The target was an iron-sulfur cluster biosynthesis family protein from Bacillaceae, with the sequence: MMNLIITEMALHELKKLELATDKILRIDAEMQGGCGTMMKFKLIEDDPRKSDSVIQSAGVEFYVDHFTKRNLDDELTLDHHPETGFVFESEWGPMGLECHLA

The starting binder was a nanobody (VHH) of 119 residues, with the sequence: EVQLVESGGGVVQPGGSLRLSCAASGFTINDFGMSWVRQAPGKGPEWVSWIPQGGTRGFYADSVKGRFTISRDNSKNTLYLQMNSLRPEDTALYYCATDSDDDDGFDSSSQGTLVTVSS

The predicted pose of the binder on its target:
Amino acid sequence: MMNLIITEMALHELKKLELATDKILRIDAEMQGGCGTMMKFKLIEDDPRKSDSVIQSAGVEFYVDHFTKRNLDDELTLDHHPETGFVFESEWGPMGLECHLA
Amino acid sequence: EVQLVESGGGVVQPGGSLRLSCAASGFTINDFGMSWVRQAPGKGPEWVSWIPQGGTRGFYADSVKGRFTISRDNSKNTLYLQMNSLRPEDTALYYCATDSDDDDGFDSSSQGTLVTVSS
């Protein structure tokens, strides 16, 4: 069961978004690093895909593909900062993984 | 038992409207992406419309965009297709389907509902 928390700052910025016609808002997942199973999530504008599922939170529909859905944390927070834009944080913190063999 | 039963088809003049229904039993319709597919005489299946799992926004083939509306009523476990401004080329057998990813256990033996658009 997925819990997507949207901060007041993120919600404010989400309401400003104007997506192109027929585009959707996607939570995209990317495997990070070569030494661990760390996931980085980002918010992108994209085309819908037939295998997509929708996560509804705070009146906003977020699209996820099968890979992302399987790899979502139990709890994610979507925030927004002027310098970085939209960022996702899990209960383990931001997943900007720095990885090298020690 | 998993079943999908289509209804609402019939004969209508060009420019007319029909509303198709697809009643689901044996599963919860909102747990799957749902599609409408049609097959005209002598042609292969053609995707018409889709509504994603958990979503409320429909997506459409270019040939029907602006004329057809897909919707889902979870309280009735039923999928709908509102068809407006019907044209003779919309004549086909219409059926609904789930977007079961690699689930080979689903029975797709539904009959469909025939839509005939003729003057």

The site on the target comprised the loop residues Asp22, Lys23 and Arg49 to Asp52, the strand residues Ile24, Pro48, Ser53, Val54, Gln56, Glu61 and Tyr63, and the helical residues His66 and Lys69. Numbering is sequential along each chain and follows no antibody scheme. All structures were predicted and all outcomes computed from their interfaces, not measured. Each candidate was made from, and compared with, the best design so far, termed the reference. The first reference was the starting nanobody, which could not be placed on the target with confidence.

The replacement R57E, in the binder's second complementarity-determining region (CDR2), gave a poorer predicted binder. It exchanged a long, positive side chain for a shorter, negative one. Neither design had a reliable pose, so the decline could not be traced to a particular charge pairing.

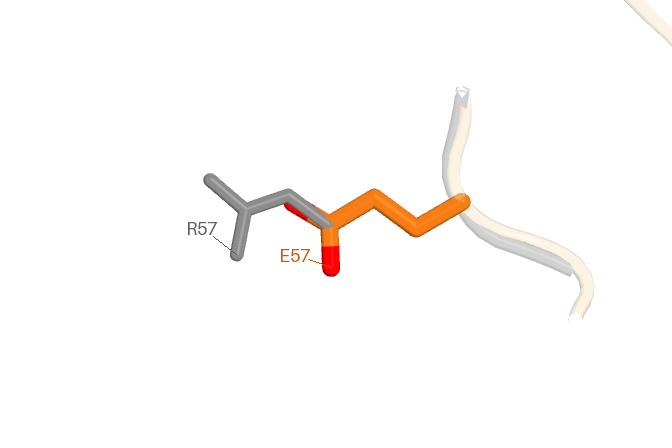
Close-up of R57E with the old binder laid onto the new pose, the old side chain in gray and the new in orange; target residues are blue in close-ups, although none is near enough to be drawn here. In every panel, a dashed line is a polar contact in that particular model; the text follows the consensus of the predictions, so the two can differ.

With W50Y, on the strand leading into CDR2, computed binding went down. Tyrosine kept the position aromatic but offered a smaller ring surface than tryptophan. Whether that mattered was unclear, because the binder's placement was uncertain both before and after.

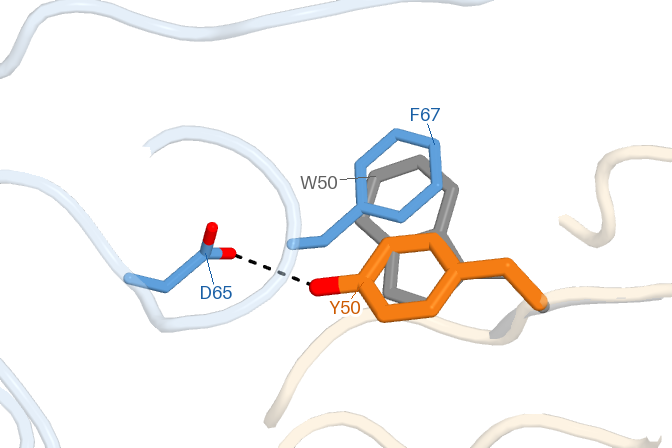
W50Y, with the old binder laid onto the new pose, beside target Asp65 and Phe67.

The candidate carrying R57Y underperformed in silico. A flexible, charged side chain had given way to a neutral aromatic ring, and the complex remained too poorly defined to show what either residue touched.

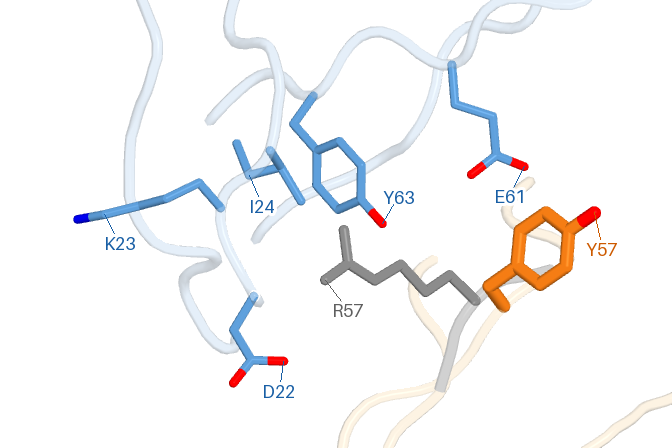
R57Y with target Asp22, Lys23, Ile24, Glu61 and Tyr63.

When G54L was introduced into the CDR2 loop, the modelled interaction got weaker. Leucine adds a branched hydrocarbon and removes some of the backbone freedom peculiar to glycine, but no dependable contacts were available to explain the result.

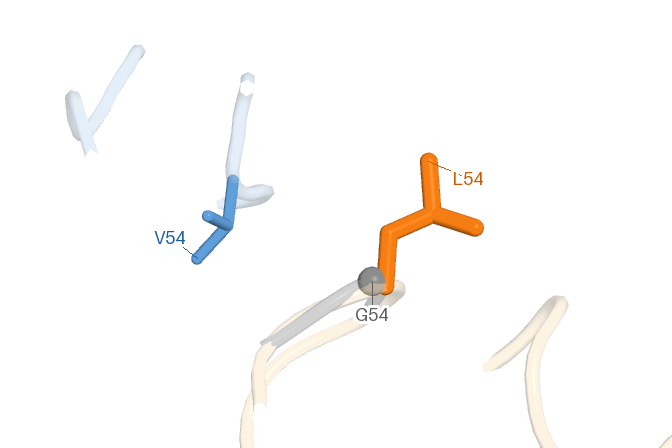
G54L beside target Val54.

S35Y, just after CDR1, left computed binding about the same. Although a small hydroxyl-bearing side chain became a much larger one, the nanobody still found no settled position on the target, and Ser35 was retained.

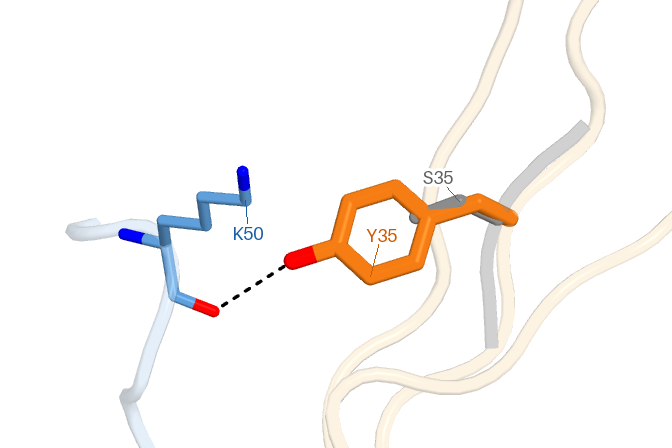
S35Y beside target Lys50.

The F59M candidate, altered on the strand following CDR2, was predicted to bind more weakly. Methionine preserved hydrophobic character while giving up the flat, rigid ring. With both poses in doubt, no specific lost contact could be identified.

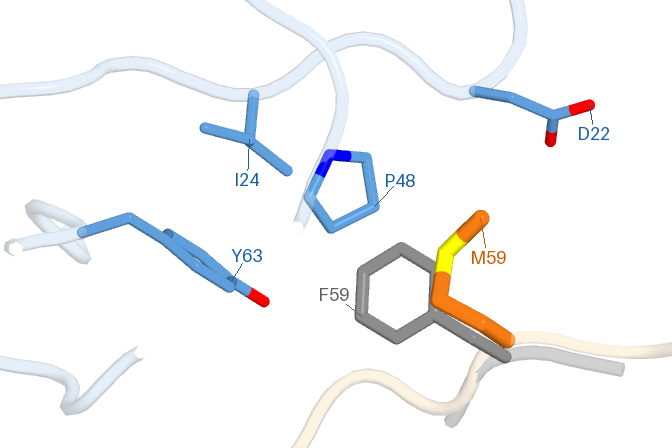
F59M with target Asp22, Ile24, Pro48 and Tyr63.

G54W performed about as well in silico as the reference. Unlike the starting design, however, this candidate had a defined pose, in which binder Trp54 lay against target Ser53, Val54 and Lys69 and its backbone formed a hydrogen bond to target Gln56. These plausible contacts did not translate into a predicted advantage, and the replacement was not kept.

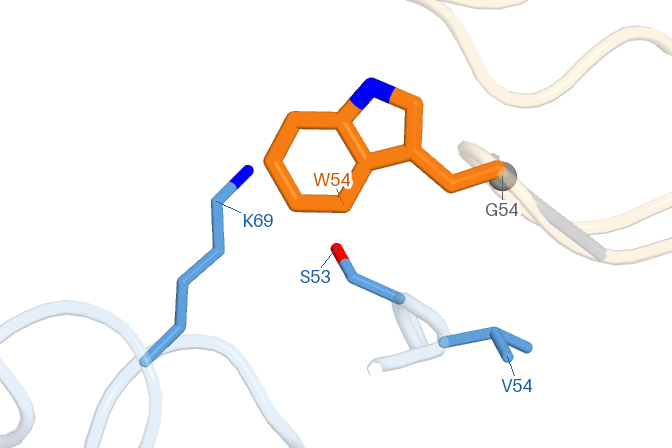
G54W with target Ser53, Val54 and Lys69.

F59L produced a poorer predicted binder. Like methionine, leucine is hydrophobic but not aromatic, which suggested that hydrophobicity alone was insufficient at this position. There was no trustworthy pose on either side of the comparison to confirm this.

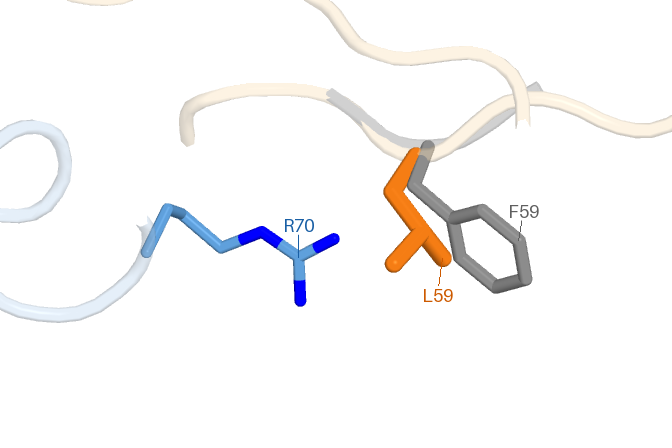
F59L, with the old binder laid onto the new pose, beside target Arg70.

With G55A, in the CDR2 loop, computed binding went up. Where the starting design had lacked a clear placement, this candidate adopted one, with binder Ala55 resting against target Val54. A methyl group is a natural partner for the small hydrophobic side chain of valine, and it may also have stiffened a loop that had contained consecutive glycines. The candidate became the reference.

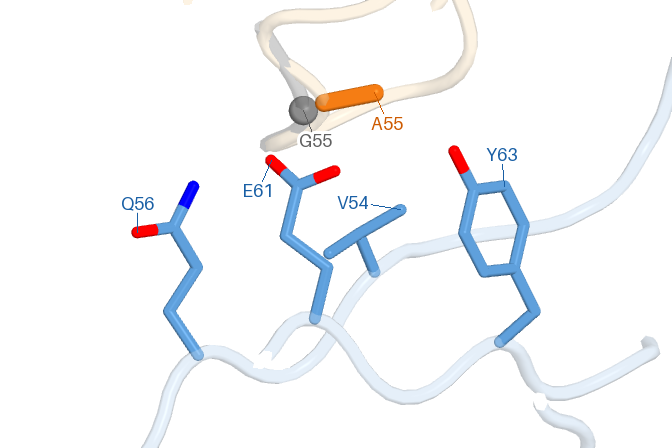
G55A with target Val54, Gln56, Glu61 and Tyr63.

G54Y, made on that background, gave a better predicted binder. Binder Gly54 had offered only a backbone hydrogen bond to target Gln56; Tyr54 preserved this bond and added packing against target Val54. Elsewhere, binder Gln53 gained a hydrogen bond to target Lys69, while binder Arg57 lost a salt bridge with target Asp22. Fuller coverage of the valine and the new polar contact probably outweighed that loss. Bulk alone was an unlikely explanation, since leucine and tryptophan had not helped here, although both had been tried without Ala55. The reference now carried G54Y+G55A.

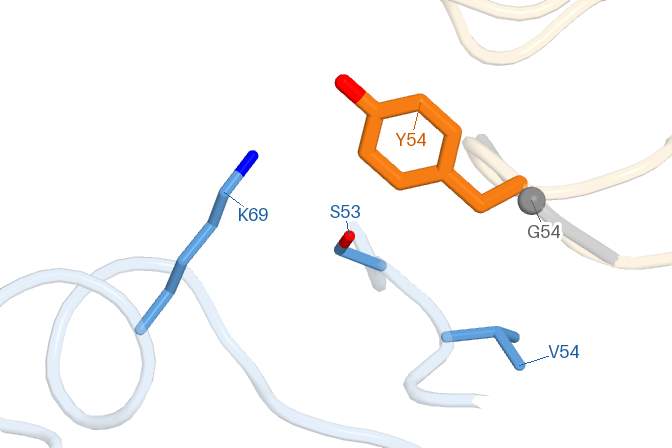
G54Y with target Ser53, Val54 and Lys69.

At the neighbouring CDR2 position, Q53N made the modelled interaction far weaker. Binder Gln53 had paired its backbone with those of target Asp52 and Val54, hydrogen-bonded to target Ser53 and Lys69, and packed against that same serine. With asparagine, the pose was no longer reliable. The amide group was retained on a side chain one methylene shorter, so reach may have been decisive, though a disturbance of the backbone pairing was also possible.

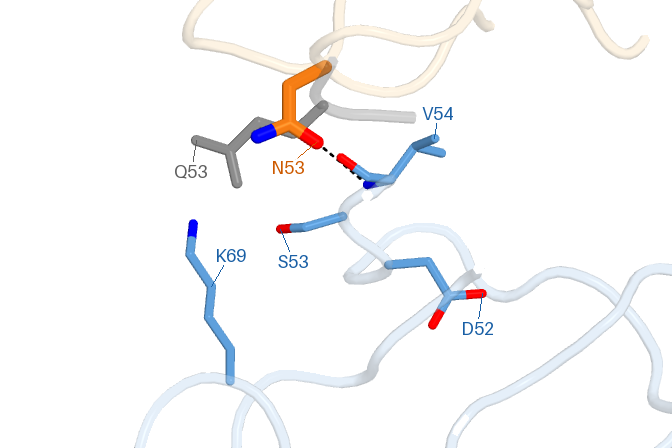
Q53N with target Asp52, Ser53, Val54 and Lys69.

The A55R candidate was predicted to bind far more weakly. The compact contact between binder Ala55 and target Val54 gave way to a complex of uncertain geometry. A long, charged side chain was presumably ill suited to a spot where a methyl group had met a hydrophobic surface.

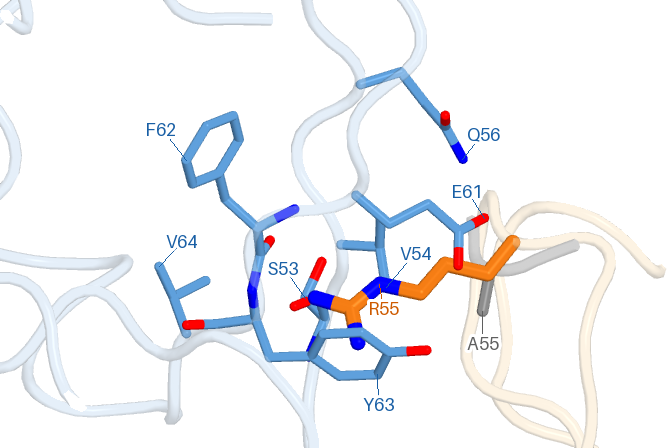
A55R, with the variant laid onto the earlier design's pose, among target residues including Val54, Gln56, Glu61 and Tyr63.

After F59Y, computed binding went down sharply. In the reference, binder Phe59 sat against target Ile24, Pro48 and Tyr63, a largely nonpolar patch, whereas the tyrosine variant could not be confidently positioned. The only chemical difference was a hydroxyl at the tip of the ring, which may have lacked either room or a hydrogen-bonding partner.

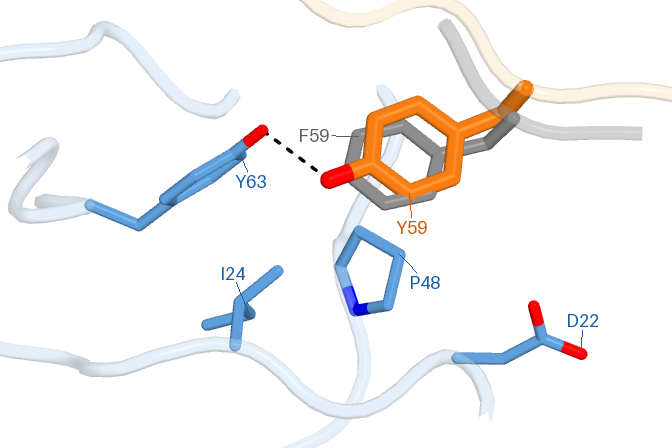
F59Y with target Asp22, Ile24, Pro48 and Tyr63.

A55F underperformed in silico by a wide margin. Phenylalanine could in principle have matched the hydrophobic character of target Val54, as binder Ala55 did, yet the defined pose was lost. Since a charged and a nonpolar large residue had fared alike, size was the more likely constraint at position 55.

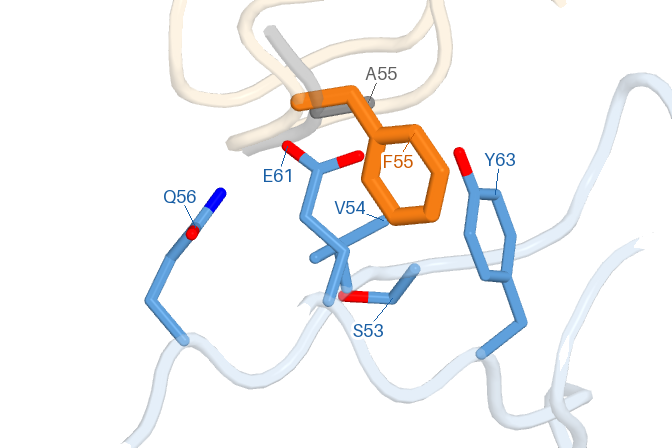
A55F, with the variant laid onto the earlier design's pose, among target Ser53, Val54, Gln56, Glu61 and Tyr63.

The candidate with R57V was a poorer predicted binder. Binder Arg57 had donated a hydrogen bond to the backbone of target Lys23, while Val57 only grazed target Glu61 and Tyr63. Valine's short side chain has no donor group, and it apparently supplied too little packing to compensate.

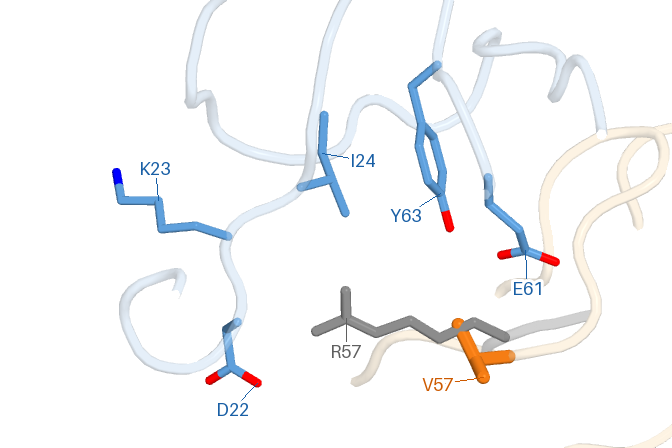
R57V with target Asp22, Lys23, Ile24, Glu61 and Tyr63.

R57Q weakened the modelled interaction. Binder Gln57 formed a hydrogen bond to target Tyr63 in place of arginine's bond to the Lys23 backbone. In addition, binder Trp50 came to lie against target Pro48, and binder Asp101 gained a hydrogen bond to target His66. The added contacts made the decline hard to explain from the interface alone. Taken with the glutamate, tyrosine and valine results, it suggested that the position favoured arginine's combination of length and positive charge.

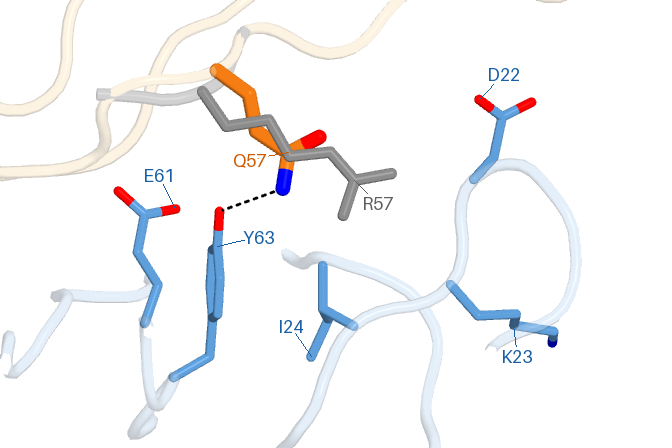
R57Q with target Asp22, Lys23, Ile24, Glu61 and Tyr63.

With F59V, the nanobody was predicted to bind much more weakly. The binder's phenyl ring had spanned target Ile24, Pro48 and Tyr63, and without it no credible pose emerged. Valine was probably too short to cover this patch. Methionine, leucine and tyrosine had also fallen short, pointing to a preference for a flat, wholly nonpolar ring.

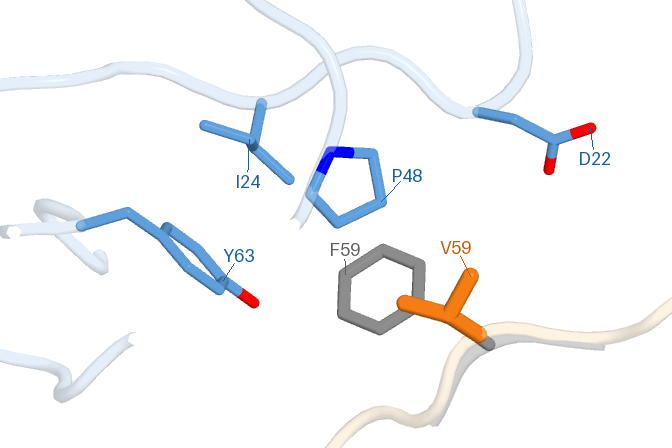
F59V, with the variant laid onto the earlier design's pose, beside target Asp22, Ile24, Pro48 and Tyr63.

D99Q, in the aspartate-rich CDR3, outperformed the reference in silico. Binder Asp99 had made no consistent contact with the target, whereas Gln99 packed against target Lys50 and Ser51. More of CDR3 became engaged as well: binder Asp101 met target His66, and binder Asp103 lay against target Arg49 and hydrogen-bonded to the backbone of target Lys50. The longer, neutral side chain may have reached the target loop while easing repulsion among the binder's aspartates, letting them settle against this basic stretch. The replacement was carried forward into the reference.

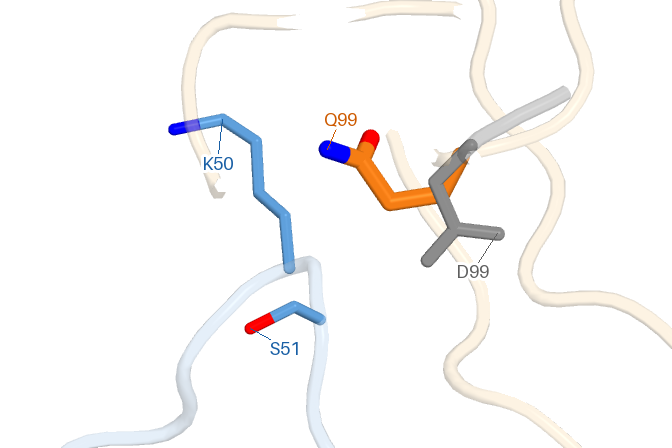
D99Q with target Lys50 and Ser51.

Y54G, which restored the original CDR2 glycine at that position, sent computed binding down. Binder Tyr54 had packed against target Val54 and bonded through its backbone to target Gln56, but Gly54 made only glancing contact with either. The tyrosine therefore appeared to contribute even with Gln99 present, and it was retained.

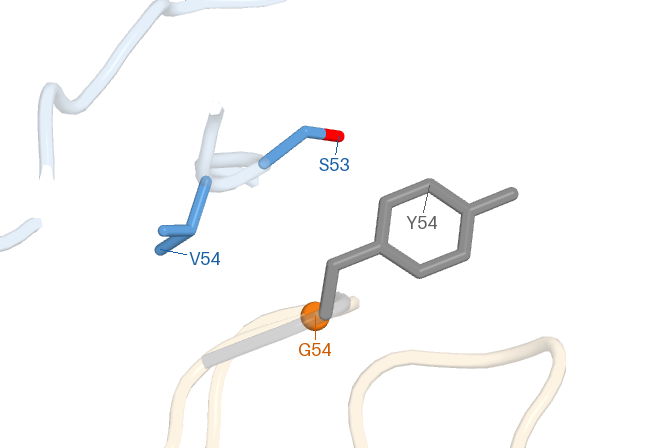
Y54G with target Ser53 and Val54.

The best design overall carried G54Y+G55A+D99Q and was a far better predicted binder than the starting nanobody, although its interface was modelled with only moderate confidence. Its sequence was: EVQLVESGGGVVQPGGSLRLSCAASGFTINDFGMSWVRQAPGKGPEWVSWIPQYATRGFYADSVKGRFTISRDNSKNTLYLQMNSLRPEDTALYYCATQSDDDDGFDSSSQGTLVTVSS

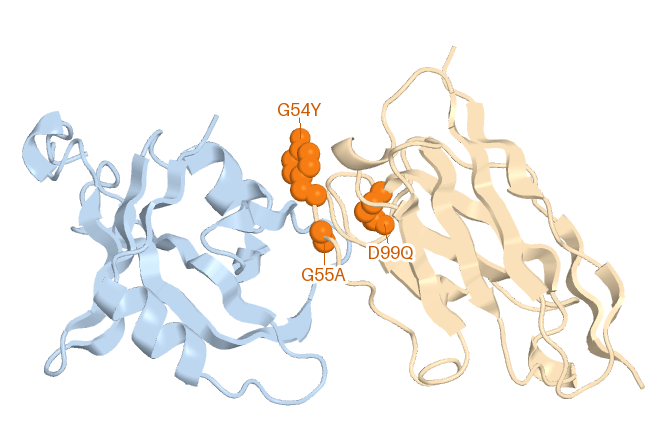
The whole final complex, with the target in pale blue, the binder in pale orange and the side chains changed by G54Y+G55A+D99Q as orange spheres.

Taken together, the predictions favoured a binder whose CDR2 lay closely along the target segment from Asp52 to Gln56. Binder position 53 was best served by glutamine, which combined backbone pairing with hydrogen bonds to target Ser53 and Lys69. Target Val54 was covered jointly by a tyrosine at binder position 54 and a small alanine at position 55. Further along the binder, the predictions favoured a long, positive donor at position 57, directed at the backbone of target Lys23, and an unsubstituted phenyl ring at position 59, on the patch formed by target Ile24, Pro48 and Tyr63. In CDR3, they favoured a neutral glutamine at position 99, with binder Asp103 engaging the target loop from Arg49 to Ser51 and binder Asp101 against target His66.

Other contacts completed the modelled interface. Binder Trp47 and Trp50 lay against target Lys50, binder Pro52 touched target Asp52 and Tyr63, binder Thr56 hydrogen-bonded to target Glu61, and binder Lys65 formed a salt bridge with target Asp22. Of these binder residues only Trp50 was varied, so the importance of the others remained untested.

The predictions argued against tyrosine at binder position 50, glycine or leucine at 54, and every replacement tried for Arg57 or Phe59. They argued most strongly against shortening Gln53, placing a large side chain at position 55, and either adding a hydroxyl to Phe59 or reducing it to valine.